# Interface edits in a minibinder against tRNA 2-thiouridine synthesizing protein A

The starting design is an 85-residue minibinder that rests its first and third helices against tRNA 2-thiouridine synthesizing protein A from Corynebacterium renale. All structures and outcomes described here are computed predictions, unverified by measurement.

Target sequence: MHHDGVDKQPVTPPKFHYEWLGGELSCGELLLKLKGVMEENLQPGQIIKMVTGDPGAFIDVPAWCGLTGHELMLRDGHDYYIRFLPHTKGA

Starting binder sequence: MSELVELYKRFIDLHRKYAKAEARRNGLPTSFYDELAEEYQRKFEEVADIKDEAELNAALVEIFSEMSSITSRRFMEDLEEKLRQ

The predicted pose of the binder on its target:
């Protein structure tokens, strides 16, 4: 902390408004449930922290965000920070 | 030819894009993901005639999930092989 030789760590996790533990759900079911969780618990512009052990998430989540128009703010290991933008039509 | 089929075909194209980008970042081969995407585009066409939207969506989700499983397995296999060298 006080040895700030590398205090340029670029990423701190965004503040989030809801945390959801996706567990070991696989891609299709994970993303369907994620959609429902966001719609039930977030206002537009708010951020969910989704935690998933699904090995495909590192590809599927960015792709799904591109499709839906939601914003992937950060991936940090198993943690995905996604901004809920329900009025945006994806690519 | 439904909007849902077109949406999932775009999803495959995005999946392909991100899989290749991640492979490239790790110095791994990328061509497999082009071949996989082409195969799974054809699989979507095979179910495109399902008329019930919920049934169609379930079929597309299942097919996409199968592709995603193949992607993650191949990526990890390539990465493990690279790290052994």
């Amino acid at each position: 902390m006080h040895h700030d030789g590398v205090d340029k760590q670029p990423v701190t996790p965004p503040k989030f408004h809801y945390e959801w533990l996706g567990g070991e759900l696989s891609c299709g079911e994970l993303l369907l449930k994620l959609k429902g969780v966001m719609e039930e618990n977030l206002q537009p512009g708010q951020i969910i922290k989704m935690v998933t052990g699904d090995p495909g998430a590192f590809i599927d989540v960015p792709a799904w965000c591109g499709l839906t128009g939601h914003e992937l703010m950060l991936r940090d290991g198993h943690d995905y920070y996604i901004r809920f933008l329900p009025h945006t039509k994806g690519a | 030819m439904s909007e849902l089929v077109e949406l999932y075909k775009r999803f495959i194209d995005l999946h392909r894009k991100y899989a290749k980008a991640e492979a490239r970042r790790n110095g791994l081969p990328t061509s497999f993901y082009d071949e996989l995407a082409e195969e799974y585009q054809r699989k979507f066409e095979e179910v495109a005639d399902i008329k019930d939207e919920a049934e169609l969506n379930a079929a597309l989700v299942e097919i996409f999930s199968e592709m995603s499983s193949i992607t993650s397995r191949r990526f990890m296999e390539d990465l493990e092989e690279k790290l052994r060298q």

On binder helix 1, Leu7, Arg10, Phe11 and Leu14 gather around target Leu67, while His15, Tyr18, Ala19 and Glu22 follow the target helix back toward Phe58. Binder helix 3 runs from target Cys27 and Gly28 to target Pro55 and Phe58. Within this largely nonpolar interface, target Asp60 forms hydrogen bonds with binder His15 and Ser68.

Each mutant is made from, and compared with, the best design so far, called the parent. All edits are on the binder.

## 1. His15Phe + Ser68Phe

With His15Phe + Ser68Phe on the binder, predicted affinity falls far below the parent's. Both original residues hydrogen-bond to target Asp60, and the mutant has no reliable bound pose. Phenyl rings probably crowd the carboxylate while leaving it without polar partners.

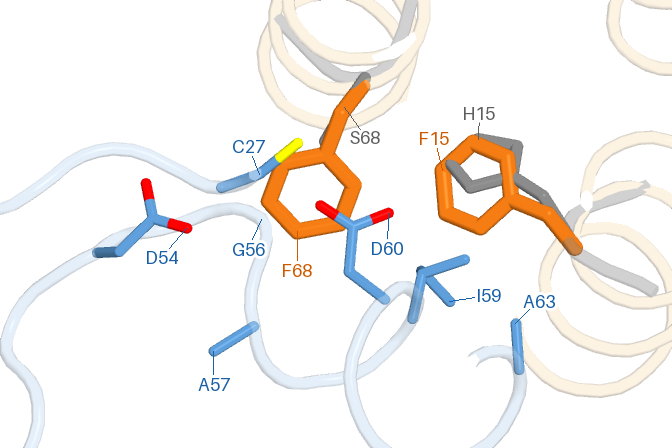
His15Phe + Ser68Phe laid onto the parent's pose near target Cys27, Ile59 and Asp60, with old side chains gray, new ones orange and target residues blue. Dashes in these pictures mark polar contacts in a single prediction; the description keeps to bonds found in a majority of the models.

## 2. Ser68Gly + Phe75Lys

There is reason to expect that Ser68Gly + Phe75Lys makes binding much weaker. Glycine removes the hydroxyl that bonds to target Asp60, and lysine replaces the ring lying against target Phe58 with a charged chain. Either loss could explain why the binder's placement becomes uncertain.

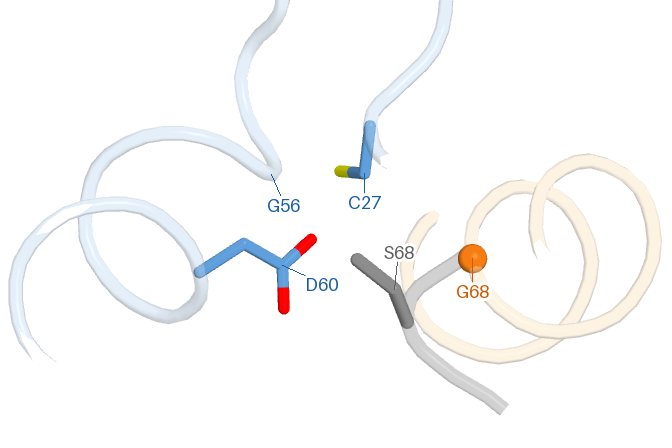
Ser68Gly beside target Cys27, Gly56 and Asp60.

## 3. Glu22Gln + Phe75Leu

The modelled affinity of Glu22Gln + Phe75Leu is seemingly far lower than the parent's. Neutral glutamine cannot keep the salt bridge to target Arg75, and leucine offers target Phe58 a smaller, nonaromatic surface. Although both edits are fairly conservative, no dependable complex emerges.

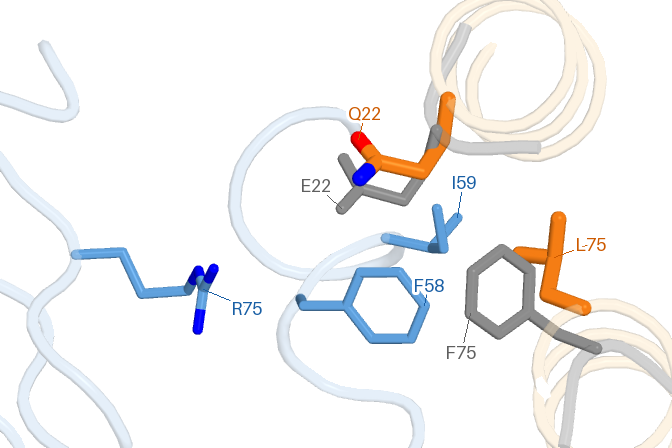
Glu22Gln + Phe75Leu near target Phe58, Ile59 and Arg75.

## 4. Ser68Arg + Phe75Trp

Ser68Arg + Phe75Trp is predicted to bind much more weakly than the parent. Binder Ser68 fits against target Cys27 and Asp60, and binder Phe75 against target Phe58. Arginine could pair with the aspartate, but the larger side chains may not fit; the pose is too uncertain to tell.

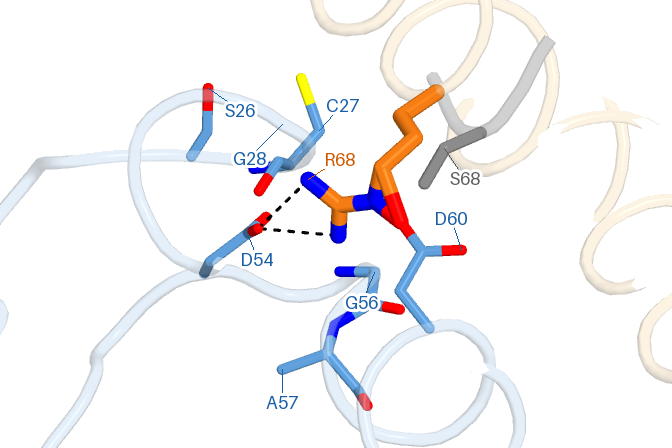
Ser68Arg among target Cys27, Asp54, Gly56 and Asp60.

## 5. Arg10Met + Phe11Met

Checked in silico, Arg10Met + Phe11Met looks like a large downgrade. Binder Met10 still touches target Leu67 but lacks arginine's hydrogen bond to the target Ala91 backbone. Binder Met11 keeps target Ala63, Trp64 and Leu67, trading Leu31 for Asp60. A flexible chain may fill this hydrophobic patch less well than a ring, and new contacts on helix 3 do not compensate.

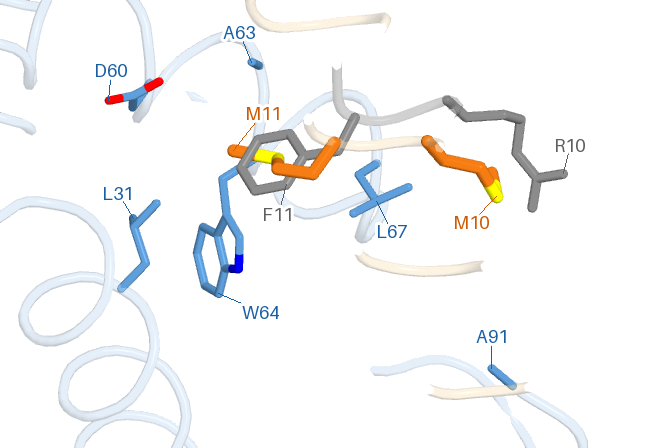
Arg10Met + Phe11Met near target Leu31, Trp64, Leu67 and Ala91.

## 6. Ala19Tyr + Glu22Gly

With Ala19Tyr + Glu22Gly, computed affinity drops sharply relative to the parent. Both original residues touch target Ile59, and the glutamate also reaches target Phe58 and Arg75. The mutant cannot be placed reliably. Tyrosine may be too bulky here, while glycine removes the salt bridge and may loosen the helix.

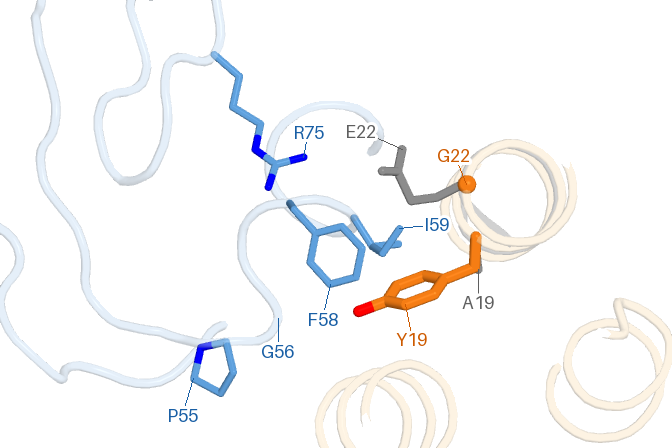
Ala19Tyr + Glu22Gly laid onto the parent's pose near target Phe58, Ile59 and Arg75.

## 7. Tyr18Glu + Glu62Arg

There is reason to expect that Tyr18Glu + Glu62Arg makes binding stronger. Binder Glu18 lies against target Pro62 and Ala63, as tyrosine does, and binder position 62 has no steady target contact before or after. Binder Ser72 eases away from target Pro55. These contacts do not explain the gain, which might reflect longer-range electrostatics. Both edits are carried forward in the new parent.

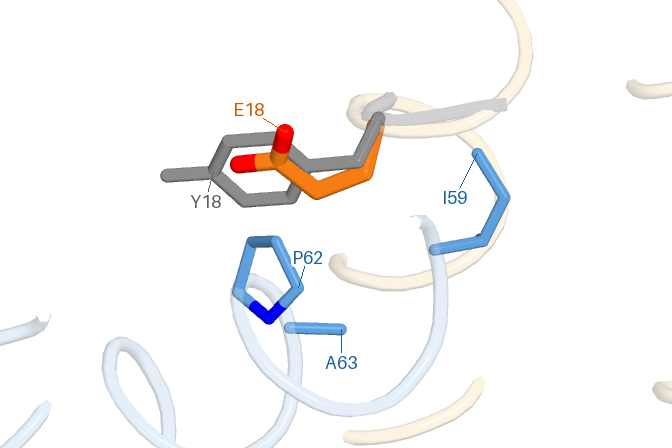
Tyr18Glu beside target Ile59, Pro62 and Ala63.

## 8. Phe64Ile + Ser72Thr

The predicted affinity of Phe64Ile + Ser72Thr appears higher than the parent's. Binder Ile64 keeps target Cys27 and adds Gly28. Binder Thr72 settles against target Pro55 and Gly56, which serine only grazes, plausibly through its extra methyl group. Binder His15 gains packing against target Asp60 and Ala63, although binder Glu22 leaves target Ile59. Together the branched side chains seem to seat the binder more closely, and this mutant becomes the parent.

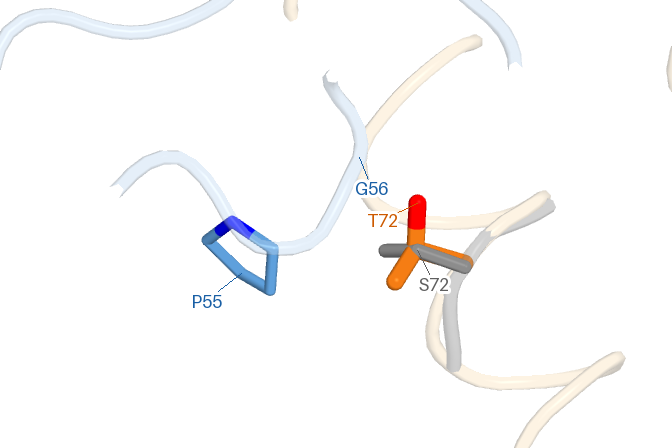
Ser72Thr beside target Pro55 and Gly56.

## 9. Tyr8Trp + Phe11Leu

Tyr8Trp + Phe11Leu is expected to show weaker binding than the parent. Tryptophan turns a glancing contact with target Leu32 into a full one, but leucine falls short of target Leu31, which phenylalanine reaches. Binder His15 and Ile64 also lose some packing, suggesting a looser fit overall.

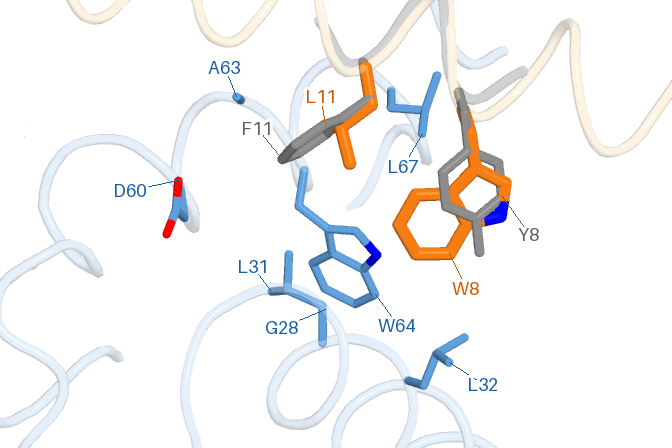
Tyr8Trp + Phe11Leu near target Leu31, Leu32, Trp64 and Leu67.

## 10. Phe11Leu + Leu14Ala

In silico, Phe11Leu + Leu14Ala looks like a downgrade. The original pair covers target Leu31, Ala63, Trp64, Gly66 and Leu67. Binder Leu11 retains only target Leu67, and binder Ala14 only target Ala63. Despite new contacts elsewhere, shrinking both side chains probably buries too little hydrophobic surface.

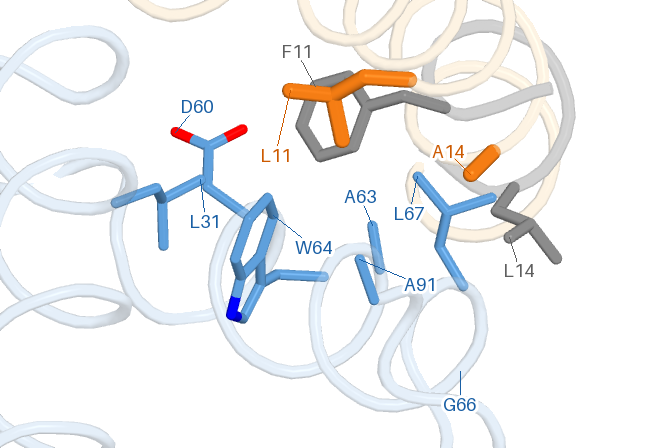
Phe11Leu + Leu14Ala near target Leu31, Ala63, Trp64 and Leu67.

## 11. Arg10Lys + Ser65Met

With Arg10Lys + Ser65Met, predicted affinity decreases relative to the parent. Lysine preserves the contact with target Leu67. Methionine touches target Cys27 but cannot reproduce serine's hydrogen bond to the target Gly28 backbone, a plausible cost. Binder Phe11 also loses target Leu31, and binder Ile64 loses target Gly28.

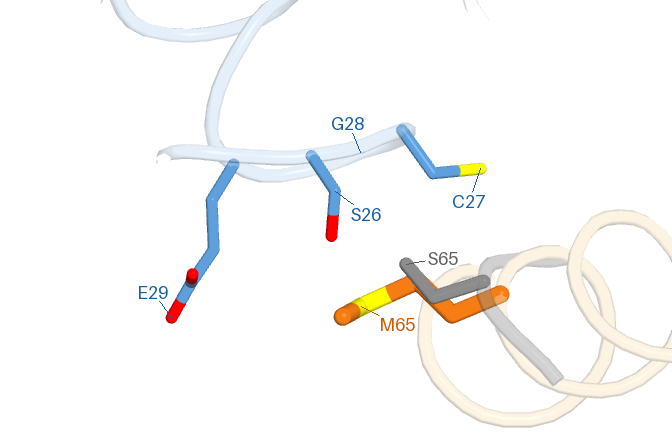
Ser65Met beside target Ser26, Cys27, Gly28 and Glu29.

## 12. Ile64Lys + Ser65Trp

There is reason to expect that Ile64Lys + Ser65Trp weakens binding greatly. Lysine exchanges packing against target Cys27 and Gly28 for a salt bridge with target Asp60. Tryptophan meets target Ser26 but gives up serine's bond to the target backbone. Binder His15 and Ser68 lose packing too, so the new charge pair apparently cannot replace a close fit.

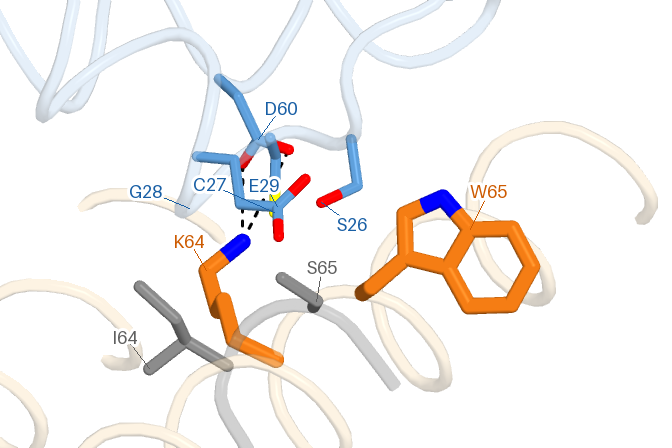
Ile64Lys + Ser65Trp near target Ser26, Cys27, Gly28 and Asp60.

## 13. Glu18Gln + Glu22Leu

Seemingly, the computed affinity of Glu18Gln + Glu22Leu is much lower than the parent's. Glutamine keeps target Pro62 but shifts from Ala63 to Ile59, and leucine retains target Phe58. Binder His15 loses packing against target Asp60 and Ala63. Removing both negative charges may weaken attraction to the region around target Arg75.

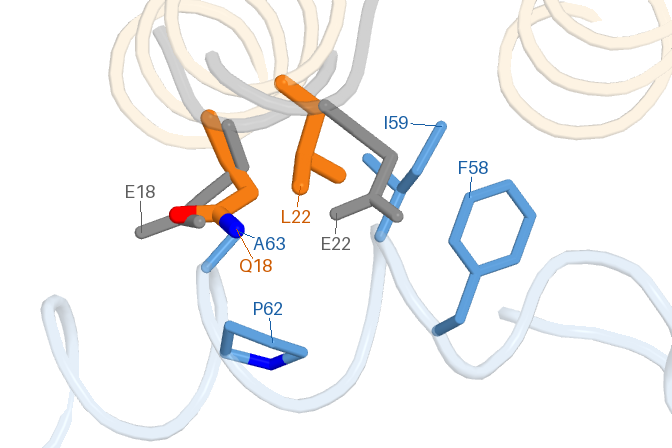
Glu18Gln + Glu22Leu near target Phe58, Ile59, Pro62 and Ala63.

## 14. Leu14Lys + Glu18Tyr

Leu14Lys + Glu18Tyr is predicted to bind more weakly than the parent. Both positions keep their target partners, so contacts alone do not explain the result. Lysine's charge may be poorly suited to target Ala63 and Leu67, and tyrosine reverses an edit carried forward from mutant 7.

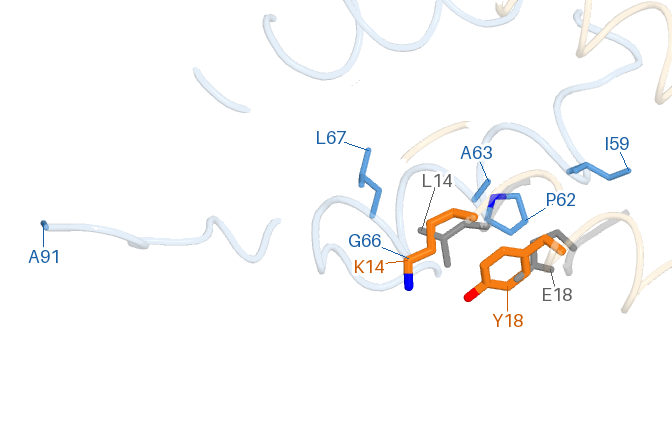
Leu14Lys + Glu18Tyr near target Pro62, Ala63, Gly66 and Leu67.

## 15. Leu14Gly + Glu18Asp

Checked computationally, Leu14Gly + Glu18Asp looks like a major downgrade. The parent's side chains cover target Pro62, Ala63, Gly66 and Leu67, whereas the mutant finds no convincing pose. Aspartate keeps the charge, but both replacements have less reach and are poorer helix formers, which may unsettle helix 1.

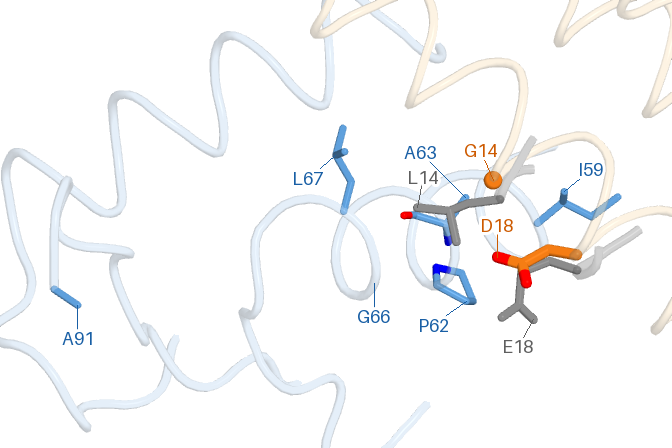
Leu14Gly + Glu18Asp near target Pro62, Ala63, Gly66 and Leu67.

## 16. Leu14Ile + Phe75Ala

With Leu14Ile + Phe75Ala, modelled affinity decreases relative to the parent. Isoleucine keeps leucine's partners, but alanine hardly reaches target Phe58, and binder Met76 moves from that ring to target Pro55. Uncovering the ring is a likely cost, though the edits are not tested separately.

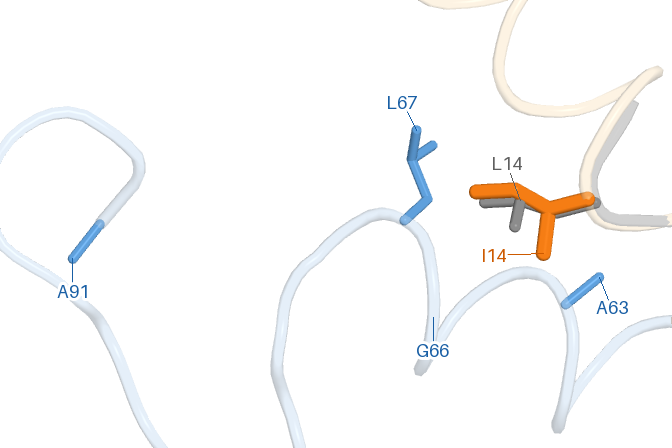
Leu14Ile beside target Ala63, Gly66 and Leu67.

## 17. Glu18Gln + Thr72Ile

There is reason to expect that Glu18Gln + Thr72Ile makes binding weaker. Glutamine again trades target Ala63 for Ile59. Isoleucine keeps target Pro55 and Gly56 and adds Phe58, which binder Met76 loses. Packing may simply be redistributed, leaving nothing to offset the missing charge.

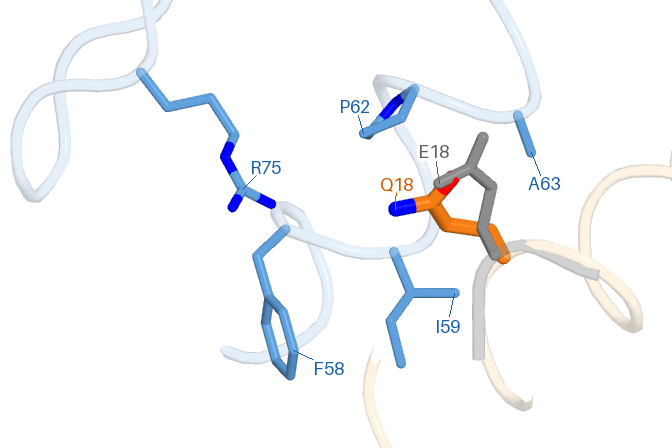
Glu18Gln near target Ile59, Pro62, Ala63 and Arg75.

## 18. Glu18Tyr + Ser65Asn

Glu18Tyr + Ser65Asn is expected to bind less tightly than the parent. Tyrosine keeps target Pro62 and Ala63, and asparagine preserves the bond to the target Gly28 backbone. However, binder His15 loses target Ala63 and binder Ile64 loses target Gly28, hinting that the larger residues disturb neighbouring packing.

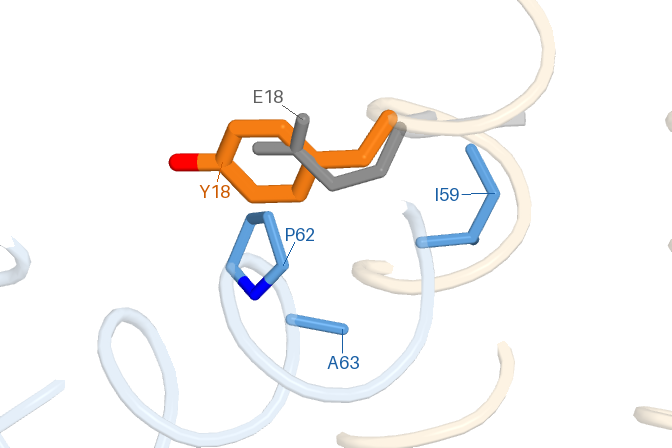
Glu18Tyr beside target Ile59, Pro62 and Ala63.

## 19. Glu18Lys + Ser68Ala

In silico, Glu18Lys + Ser68Ala looks like a severe downgrade. Lysine still touches target Pro62 and Ala63 but reverses the charge. Alanine still touches target Cys27 but cannot hydrogen-bond to target Asp60. With packing preserved, the charge reversal, the missing hydroxyl or both are probably responsible.

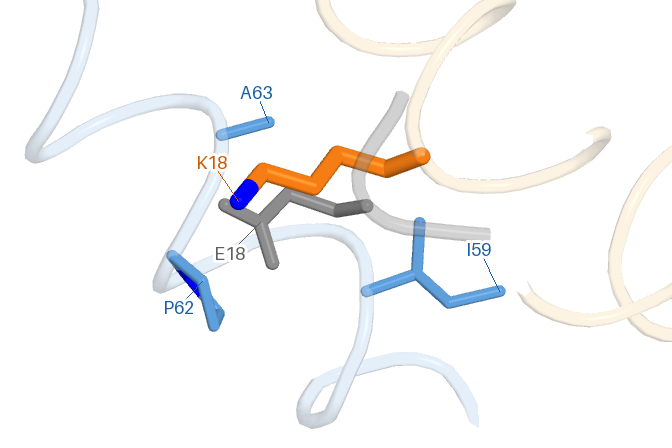
Glu18Lys beside target Ile59, Pro62 and Ala63.

## The final design and what the target wants

The best design is mutant 8, which carries Tyr18Glu + Glu62Arg + Phe64Ile + Ser72Thr. It is predicted to bind far better than the starting design, with a confidently modelled interface.

Final binder sequence: MSELVELYKRFIDLHRKEAKAEARRNGLPTSFYDELAEEYQRKFEEVADIKDEAELNAALVRIISEMSSITTRRFMEDLEEKLRQ

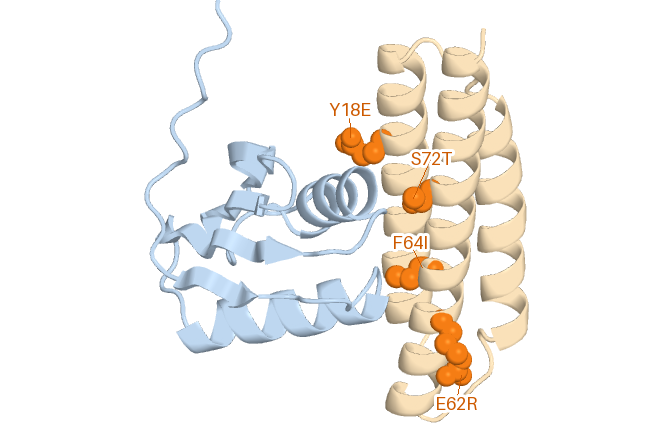
The whole final complex, with the target pale blue, the binder pale orange and side chains that differ from the start as orange spheres.

Because every mutant pairs two edits, preferences at single positions are inferences. The predictions favor a polar centre, with binder His15 and a small Ser68 hydrogen-bonded to target Asp60. Around it they favor hydrophobic cover: an aromatic Phe11 and aliphatic Leu14 on the binder over the patch around target Ala63 and Leu67, and binder Phe75 against target Phe58.

Elsewhere on helix 3, compact side chains fare best: binder Ile64 against target Cys27 and Gly28, binder Ser65 bonded to the target Gly28 backbone, and binder Thr72 against target Pro55 and Gly56. Glutamate is favored at binder positions 18 and 22, while any contribution from binder Arg62 remains unresolved.

The predictions disfavor removing the partners of target Asp60, adding bulk at binder positions 19, 65 or 68, shrinking the hydrophobic side chains at 11, 14 or 75, and placing glycine or lysine at the interface positions tested.